Scientist: This site on a Flavobacteriaceae acyl-CoA thioesterase features a histidine, midway along a strand that a 63-residue minibinder pairs with.

The target is MKYYTTTLEVEHEDLDALNHVNNVRYVQWVQDVAGAHWNSMATSEMKKRYFWVVIRHTVDYKSPAQLHDFINVRTFVEKSEGATSTRIVEMFNSETDKLIMRAETIWCLISRRSKRPVRITDEIVKLFN

The starting binder is MRIILNLTPEQRPDFEDVKELAQRLVRRSGFTHDLEVIARYEDGENYPEEVFVFDRNGEYVLR

Folding the sequences together gives this model.
């Protein structure tokens, strides 16, 4: 499986009243990094033919992040079945390597033409293997 | 769409943040389905789960 990695810095706008990263902000980041991975691997033709929608996010919060922490994010596709793809996102404190959160997201592939779910092709599966 | 957040009680989300998340996700999805956000707590005995339902327009559905 192919990993996509990136690093981000916690900013003031990311914080809650307790000066920890807002727990709902992590869900936004999960979607952003999944999108970045697709955009980095998919061909222009694939992007013209398809888009992905979320069926479900499941987010396990393990430890907080604080202002100016650097977070190492990694993501990969764990499996694909029919029209759905199961993606894992993990976020680690860059200094301590401590797990901050782990998310499992079920994505559904949609045809732009029909607006309906379509089976994930072998070419798309291979992008993330 | 369903969002399950597995949290400690100290990580309980503020309603306005849940609403903002729901509204952003509804806008991105382009779908007509309701959005359910479920906050589950590791100490579920003292902190029962909270369910927030938003309609396809991102409006909170009162319970």
């Amino acid at each position: 499986m192919k990993y996509y990695t990136t690093t981000l810095e916690v900013e003031h706008e990311d914080l809650d009243a307790l000066n920890h990263v807002n727990n709902v902000r992590y869900v936004q980041w999960v979607q952003d990094v999944a999108g970045a991975h697709w955009n980095s691997m998919a061909t222009s033709e694939m992007k013209k033919r398809y888009f992905w929608v979320v069926i479900r996010h499941t987010v396990d919060y393990k430890s907080p992040a604080q202002l100016h922490d650097f977070i190492n994010v990694r993501t990969f596709v764990e499996k694909s079945e029919g029209a759905t793809s199961t993606r894992i996102v993990e976020m680690f404190n860059s200094e301590t390597d401590k797990l901050i959160m782990r998310a499992e997201t079920i994505w559904c592939l949609i045809s732009r033409r029909s607006k309906r779910p379509v089976r994930i092709t072998d070419e798309i599966v291979k992008l993330f293997n | 769409m369903r969002i399950i957040l597995n949290l400690t009680p100290e990580q309980r989300p503020d309603f306005e943040d849940v609403k903002e998340l729901a509204q952003r996700l509804v806008r991105r999805s382009g779908f007509t389905h309701d959005l359910e956000v479920i906050a589950r707590y590791e100490d579920g005995e003292n902190y029962p789960e909270e369910v927030f339902v938003f309609d396809r327009n991102g409006e909170y559905v009162l319970r």

Colleague: The binder's first strand runs along target residues 55 to 61, including that histidine, H57, while its helix lies against target V24, V27 and Q28. All structures and effects on binding here are a model's predictions, not measurements. Each round mutates the best design so far, the template.

Scientist: Take I3A first. The binder's I3, in that strand, rests against target H57.

Colleague: The result is expected to be a weaker binder. Alanine only grazes H57, and binder D17 stops packing on target N22. A methyl group is probably too small to cover the histidine ring.

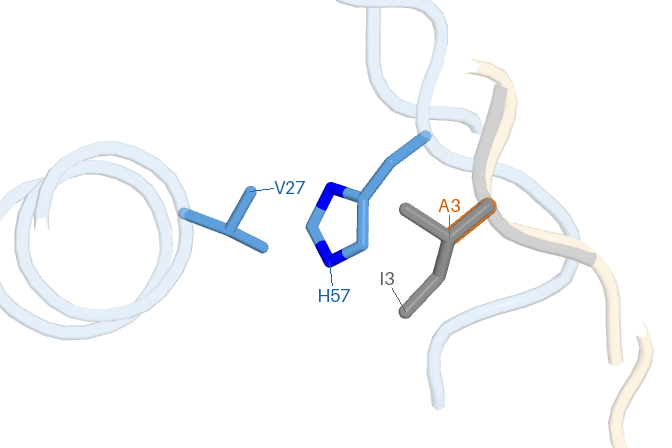
I3A near target V27 and H57, with the old side chain gray, the new one orange and the target blue. In every panel, a dashed line is a polar contact in that particular model; a bond that most other predictions lack is treated as absent in the text.

Scientist: What about M1E+R2Q+I4Q? In the same strand, M1 touches target V54, R2 pairs with the backbone of I55 and H57, and I4 lies on T58.

Colleague: A large predicted loss. The backbone pairing survives and Q2 hydrogen-bonds to target R56, but E1 makes only glancing contact and Q4 leaves T58. Losing nonpolar packing may be the cost.

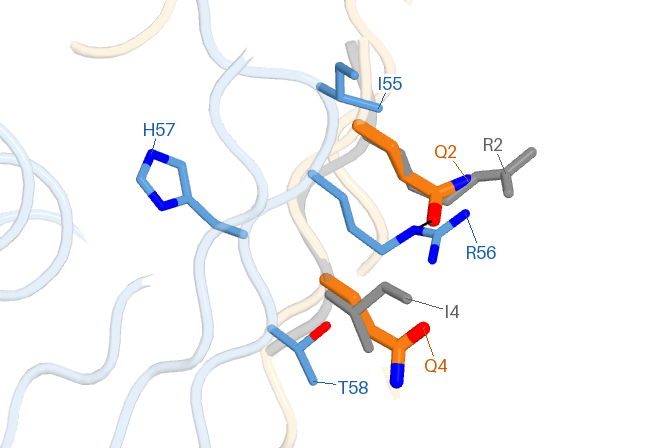
I4Q and R2Q beside target I55, R56, H57 and T58.

Scientist: And E20Q? That helix position has no lasting contact with the target.

Colleague: Predicted binding is essentially unchanged, so the template stays. Glutamine finds no steady partner either, which may be why the charge matters little.

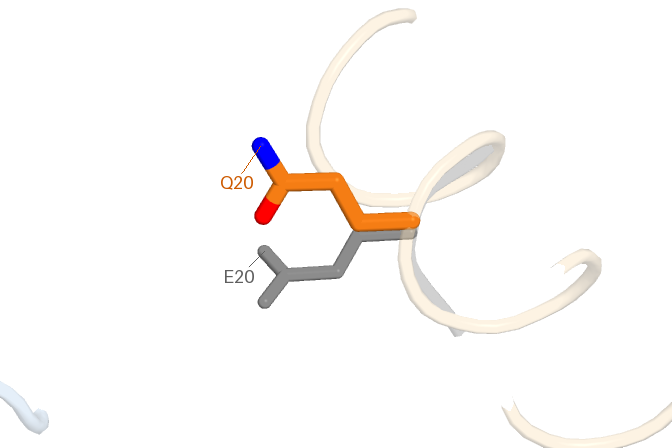
E20Q, with no target residue near enough to draw.

Scientist: Next is R2E+R24L+F52Y. R2 pairs with the target strand, helix residue R24 lies on target Q28 near the positive R25, and F52, in the third strand, is off the interface.

Colleague: A predicted gain, and this becomes the template. E2 forms a salt bridge with target R56, L24 keeps the Q28 contact without the like charge, and Y52 stays clear. Better charge matching is plausible, though no mutation can be credited alone.

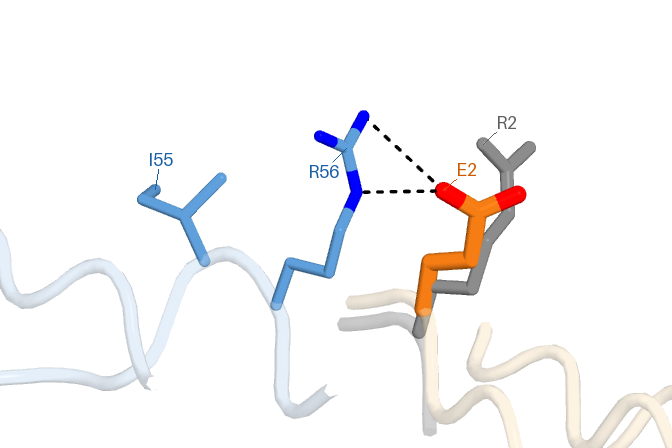
R2E beside target I55 and R56.

Scientist: Then E20Q+L21I+S29N, all in the helix? E20 now touches target V24, L21 covers V24 and V27, and S29 brushes V53.

Colleague: This is expected to be a stronger binder, and all three carry forward. Q20 and I21 keep those contacts, while N29 hydrogen-bonds to target Q31 and packs on V54. Binder I3 also reaches target V27 and V59. Asparagine's longer reach may help, but it isn't tested separately.

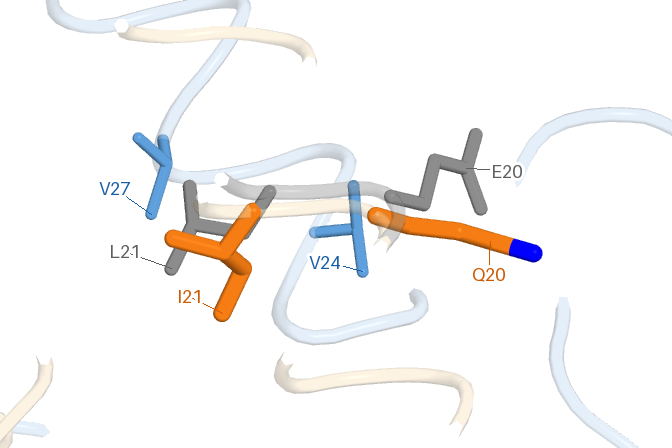
L21I and E20Q against target V24 and V27.

Scientist: How does I3S+L25F+N29Q fare? I3 sits among target V27, H57 and V59, helix residue L25 touches Q31 and H57, and N29 meets Q31 and V54.

Colleague: It is expected to be a much weaker binder, with no reliable placement on the target. Serine presumably strips away nonpolar packing, and the larger replacements may crowd the helix.

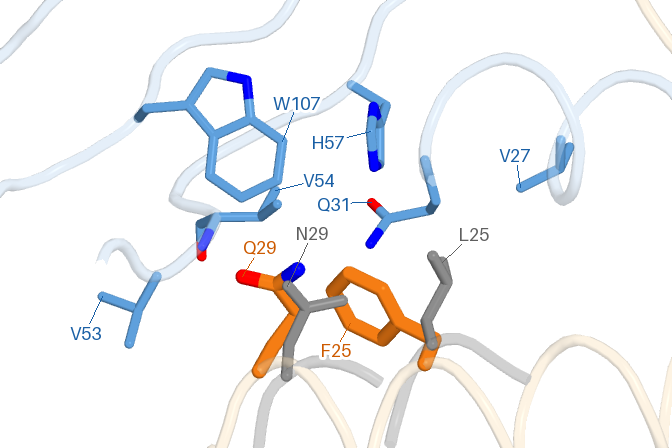
L25F and N29Q overlaid on the template's pose, near target V27, Q31, V54 and H57.

Scientist: What of N6Q? N6 pairs with the backbone of target V59 and Y61 and hydrogen-bonds to D60.

Colleague: No real change is predicted, and N6 stays. Glutamine keeps those bonds and adds contact with target T58, while binder L5 slips off V59. Either amide seems to suit D60.

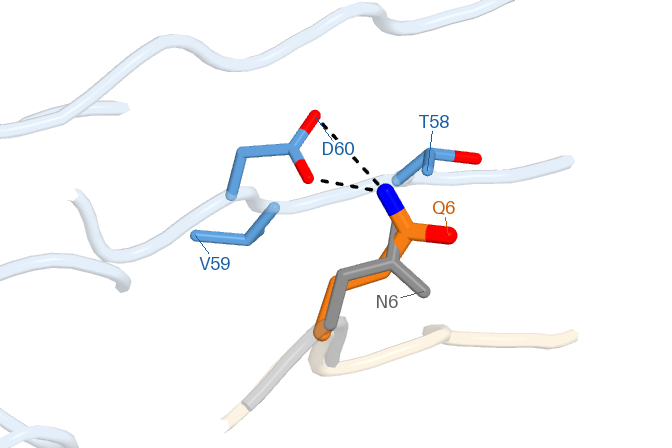
N6Q beside target T58, V59 and D60.

Scientist: And E2Y, replacing the glutamate salt-bridged to target R56?

Colleague: That brings a predicted loss. Tyrosine still packs on R56 and keeps the backbone pairing, but the salt bridge goes, as does binder I3's contact with target V59. This suggests the negative charge itself is useful.

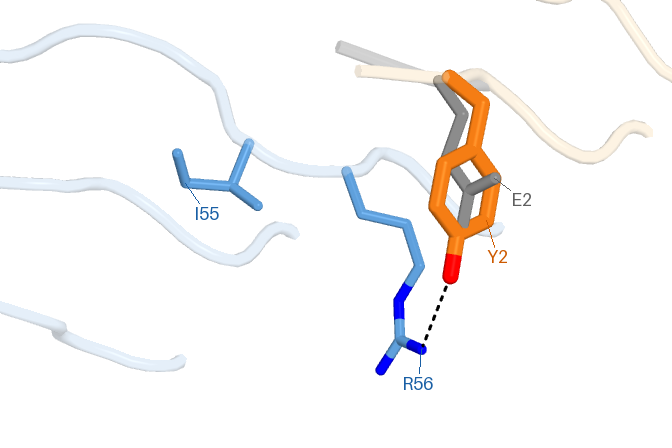
E2Y next to target I55 and R56.

Scientist: Consider I21L+L24P+L25W in the helix. I21 covers target V24 and V27, L24 touches V27 and Q28, and L25 meets Q31 and H57.

Colleague: The predicted loss is large. L21 keeps its contacts and W25 adds target V54, but P24 loses hold of the target. Proline lacks the backbone NH a helix needs, making it the likeliest culprit.

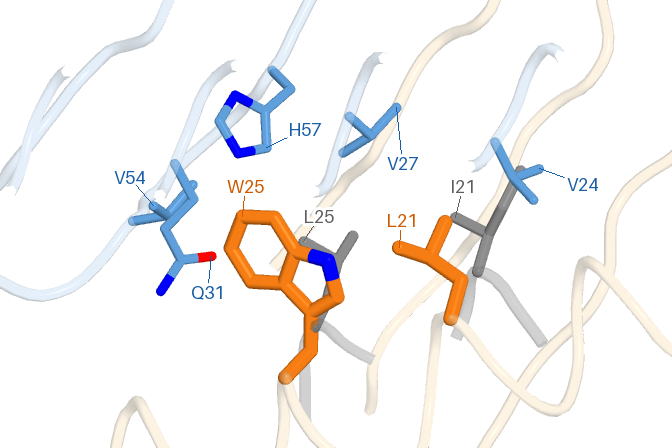
L25W and I21L among target V24, V27, Q31, V54 and H57.

Scientist: What does M1I do alone? The binder's methionine lies on target V54.

Colleague: It is expected to make a far weaker binder. Isoleucine packs on target I55 instead, binder F31 picks up V54, and binder I3 loses V27 and V59. Branching may shift the strand's end, but the contacts don't explain so large an effect.

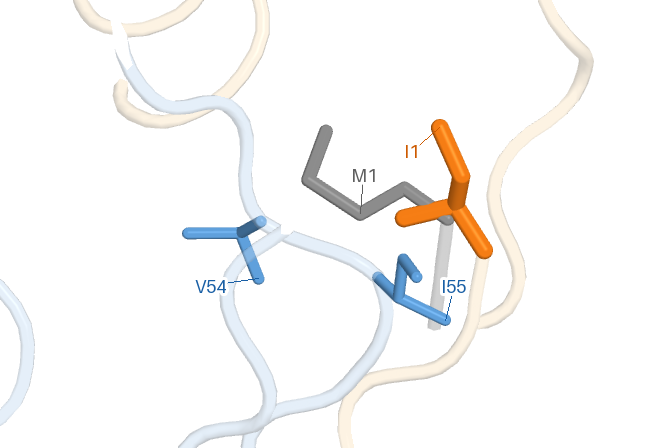
M1I near target V54 and I55.

Scientist: Now I3E+I21L+N29M. I3 touches target V27, H57 and V59, I21 covers V24 and V27, and N29 bonds to Q31.

Colleague: Another large predicted loss, with no dependable pose. A charge among those valines is probably costly, and methionine cannot reproduce the amide's hydrogen bonding.

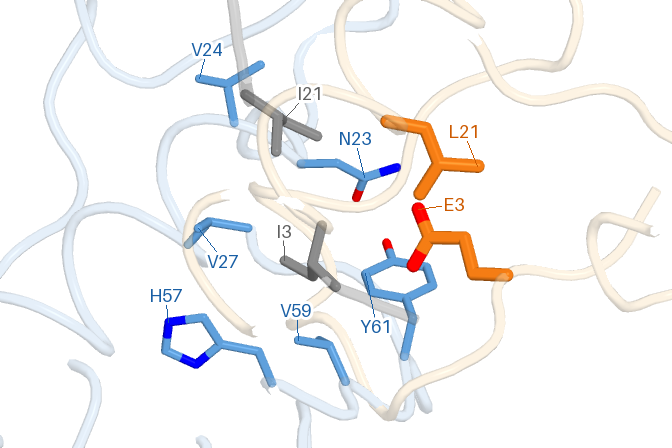
I3E and I21L overlaid on the template's pose, near target V24, V27, H57 and V59.

Scientist: What about P13S, in the loop before the helix? The proline makes no consistent target contact.

Colleague: A predicted gain, giving a new template. S13 and the backbone of binder R12 both hydrogen-bond to target N23, and binder Q11 packs on P64. Serine likely supplies a hydroxyl and lets the loop settle, apparently outweighing the contacts M1 and I3 lose with target valines.

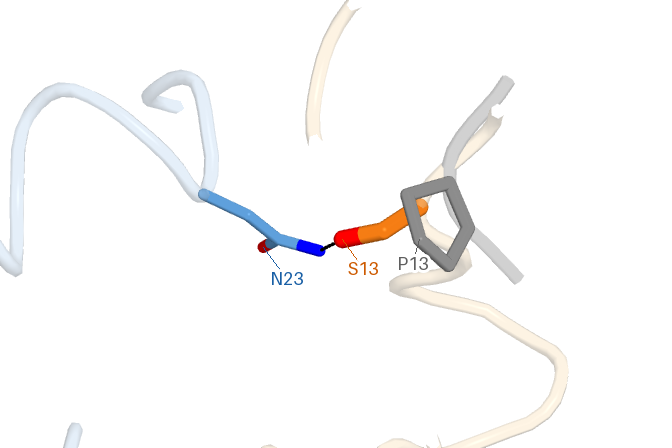
P13S beside target N23.

Scientist: Then D17Q+R28E+G30P? In the helix, D17 touches target V24, while R28 lies on Q31 and W107 and bonds to the backbone of W52. G30, just beyond, has no steady contact.

Colleague: This is expected to be a much weaker binder, and its position becomes uncertain. Glutamate cannot donate arginine's hydrogen bond, and proline may distort the turn out of the helix.

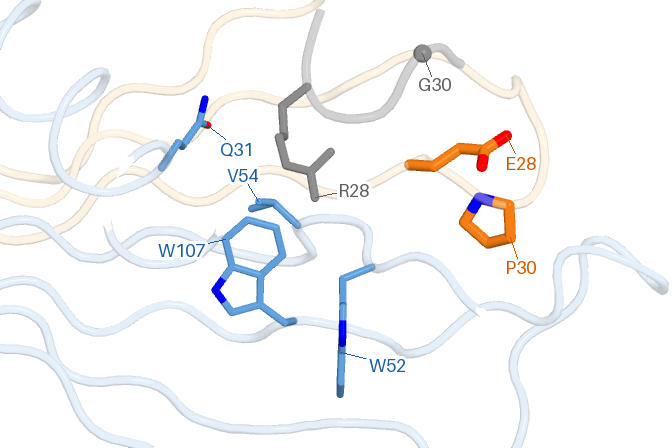
R28E and G30P overlaid on the template's pose, near target Q31, W52, V54 and W107.

Scientist: Suppose the first two recur in D17Q+R28E+V37I. V37, in the second strand, is off the interface.

Colleague: A predicted loss, though smaller, which points to G30P as an extra burden before. Q17 bonds to target N22, and I37 stays clear. E28 bonds to target Q28 but gives up W52 and W107 and sits near the negative D32, a likely repulsion.

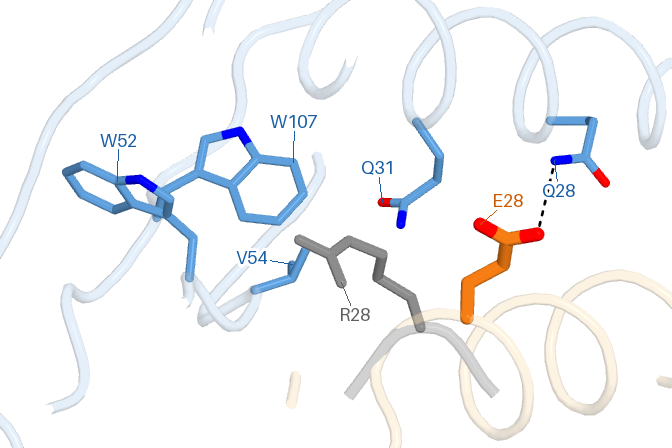
R28E among target Q28, Q31, W52, V54 and W107.

Scientist: And I3V+D17Q+R28E, where I3 currently packs on target H57?

Colleague: Again a weaker binder is expected. Valine scarcely reaches H57, and E28 again approaches target D32. Q17 bonds to target N23, while binder R12 and S13 lose their bonds to it. With the same pair recurring, valine's share is unclear.

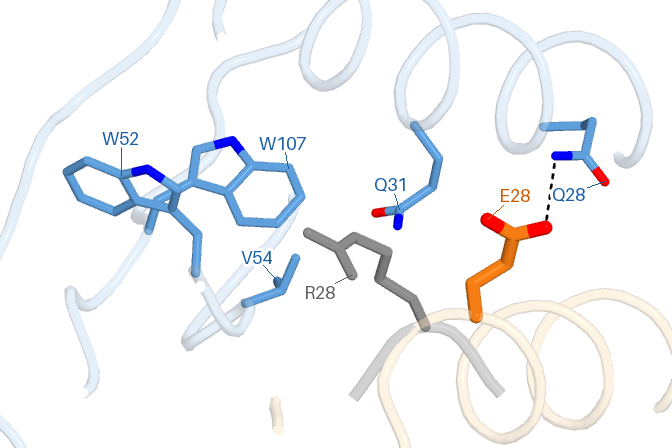
R28E, here combined with I3V and D17Q, near target Q28, Q31, W52 and W107.

Scientist: How about E2S+L7F+D17L? E2 has its salt bridge to target R56, strand residue L7 lies on Y61, and D17 touches V24.

Colleague: The outcome is a predicted loss. S2 offers R56 a hydrogen bond but no charge, and F7 stays on Y61. L17 moves onto target N23, which loses its bonds to the binder's loop backbone. Either polar loss could be responsible.

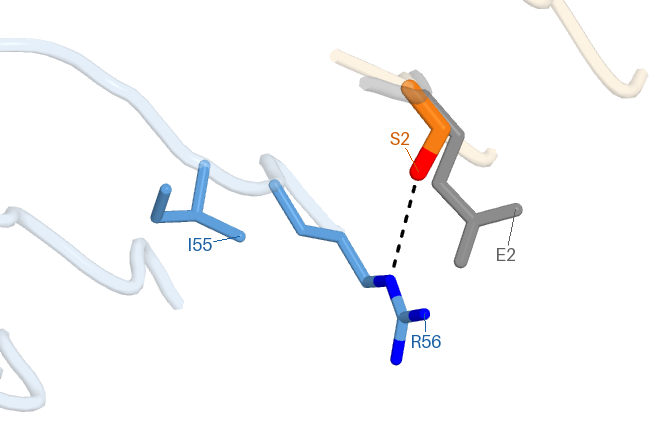
E2S beside target I55 and R56.

Scientist: Next, L5F+S13D+F31W. Strand residue L5 covers target V59 and Y61, S13 bonds to N23, and loop residue F31 touches V53.

Colleague: A far weaker binder is expected. F5 adds target V27, but W31 leaves V53, D13 only skims L18, and the loop's bonds to N23 vanish. Binder D14 also nears target D16, so an increasingly acidic loop may be repelled.

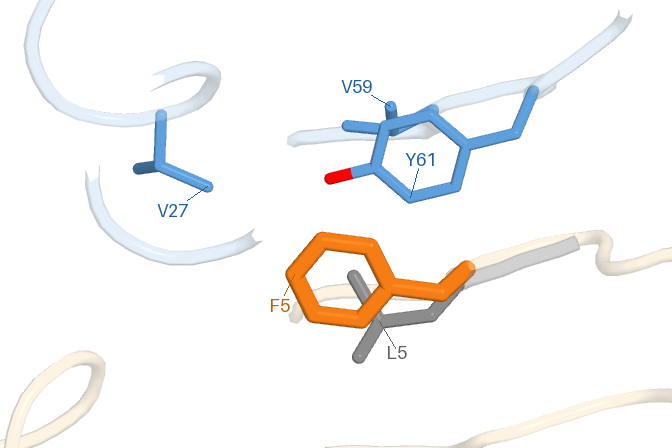
L5F against target V27, V59 and Y61.

Scientist: And I3M+L5G+L24I? I3 rests on target H57, L5 on V59 and Y61, and L24 on V27 and Q28.

Colleague: A large predicted loss, with no trustworthy pose. Glycine removes a nonpolar side chain and favors strands poorly, so it is my main suspect, though the others may contribute.

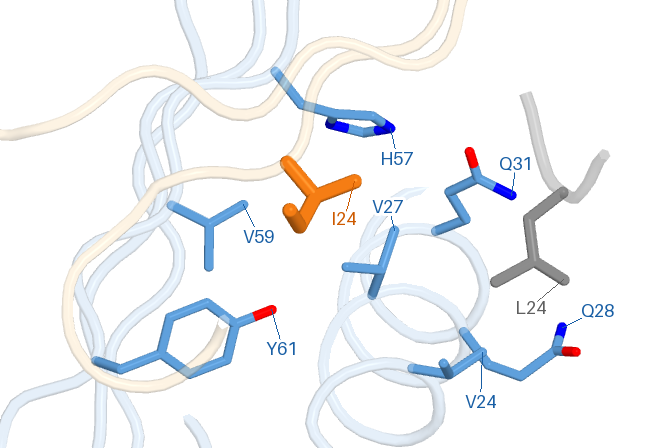
L24I overlaid on the template's pose, near target V24, V27, Q28 and Q31.

Scientist: Which design comes out best overall?

Colleague: The template carrying R2E+P13S+E20Q+L21I+R24L+S29N+F52Y. It is expected to be a much stronger binder than the start, and its interface is confidently modelled.

Its sequence is MEIILNLTPEQRSDFEDVKQIAQLLVRRNGFTHDLEVIARYEDGENYPEEVYVFDRNGEYVLR

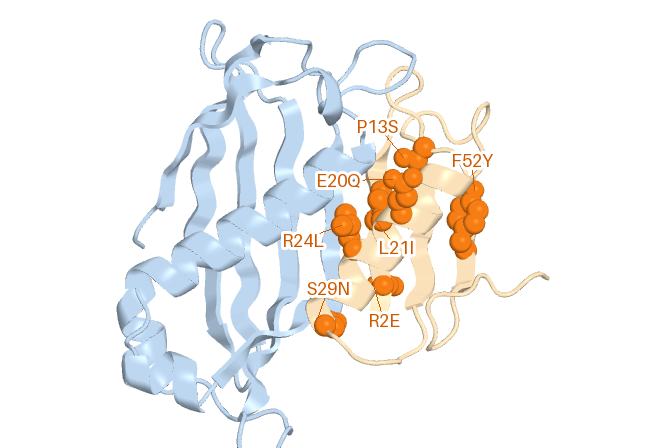
The final complex, with the target pale blue, the binder pale orange and side chains changed from the start as orange spheres.

Scientist: So what does this target want from a binder?

Colleague: The predictions favor a strand, binder positions 2 to 6, paired with the backbone of target I55 to Y61. It does best with methionine at 1, glutamate at 2 facing R56, isoleucine at 3 on H57, and an amide at 6 for D60. In the loop, they favor serine at 13 for target N23.

With less certainty, because these mutations came in groups, they favor aliphatic residues at 4, 5, 21, 24 and 25, mostly against the target's valines. They also favor arginine at 28 by target W52 and W107, and asparagine at 29 by V54. The things to avoid are small or polar residues at 3, glycine in the pairing strand, proline in or just after the helix, and like charges facing target R25 or D32.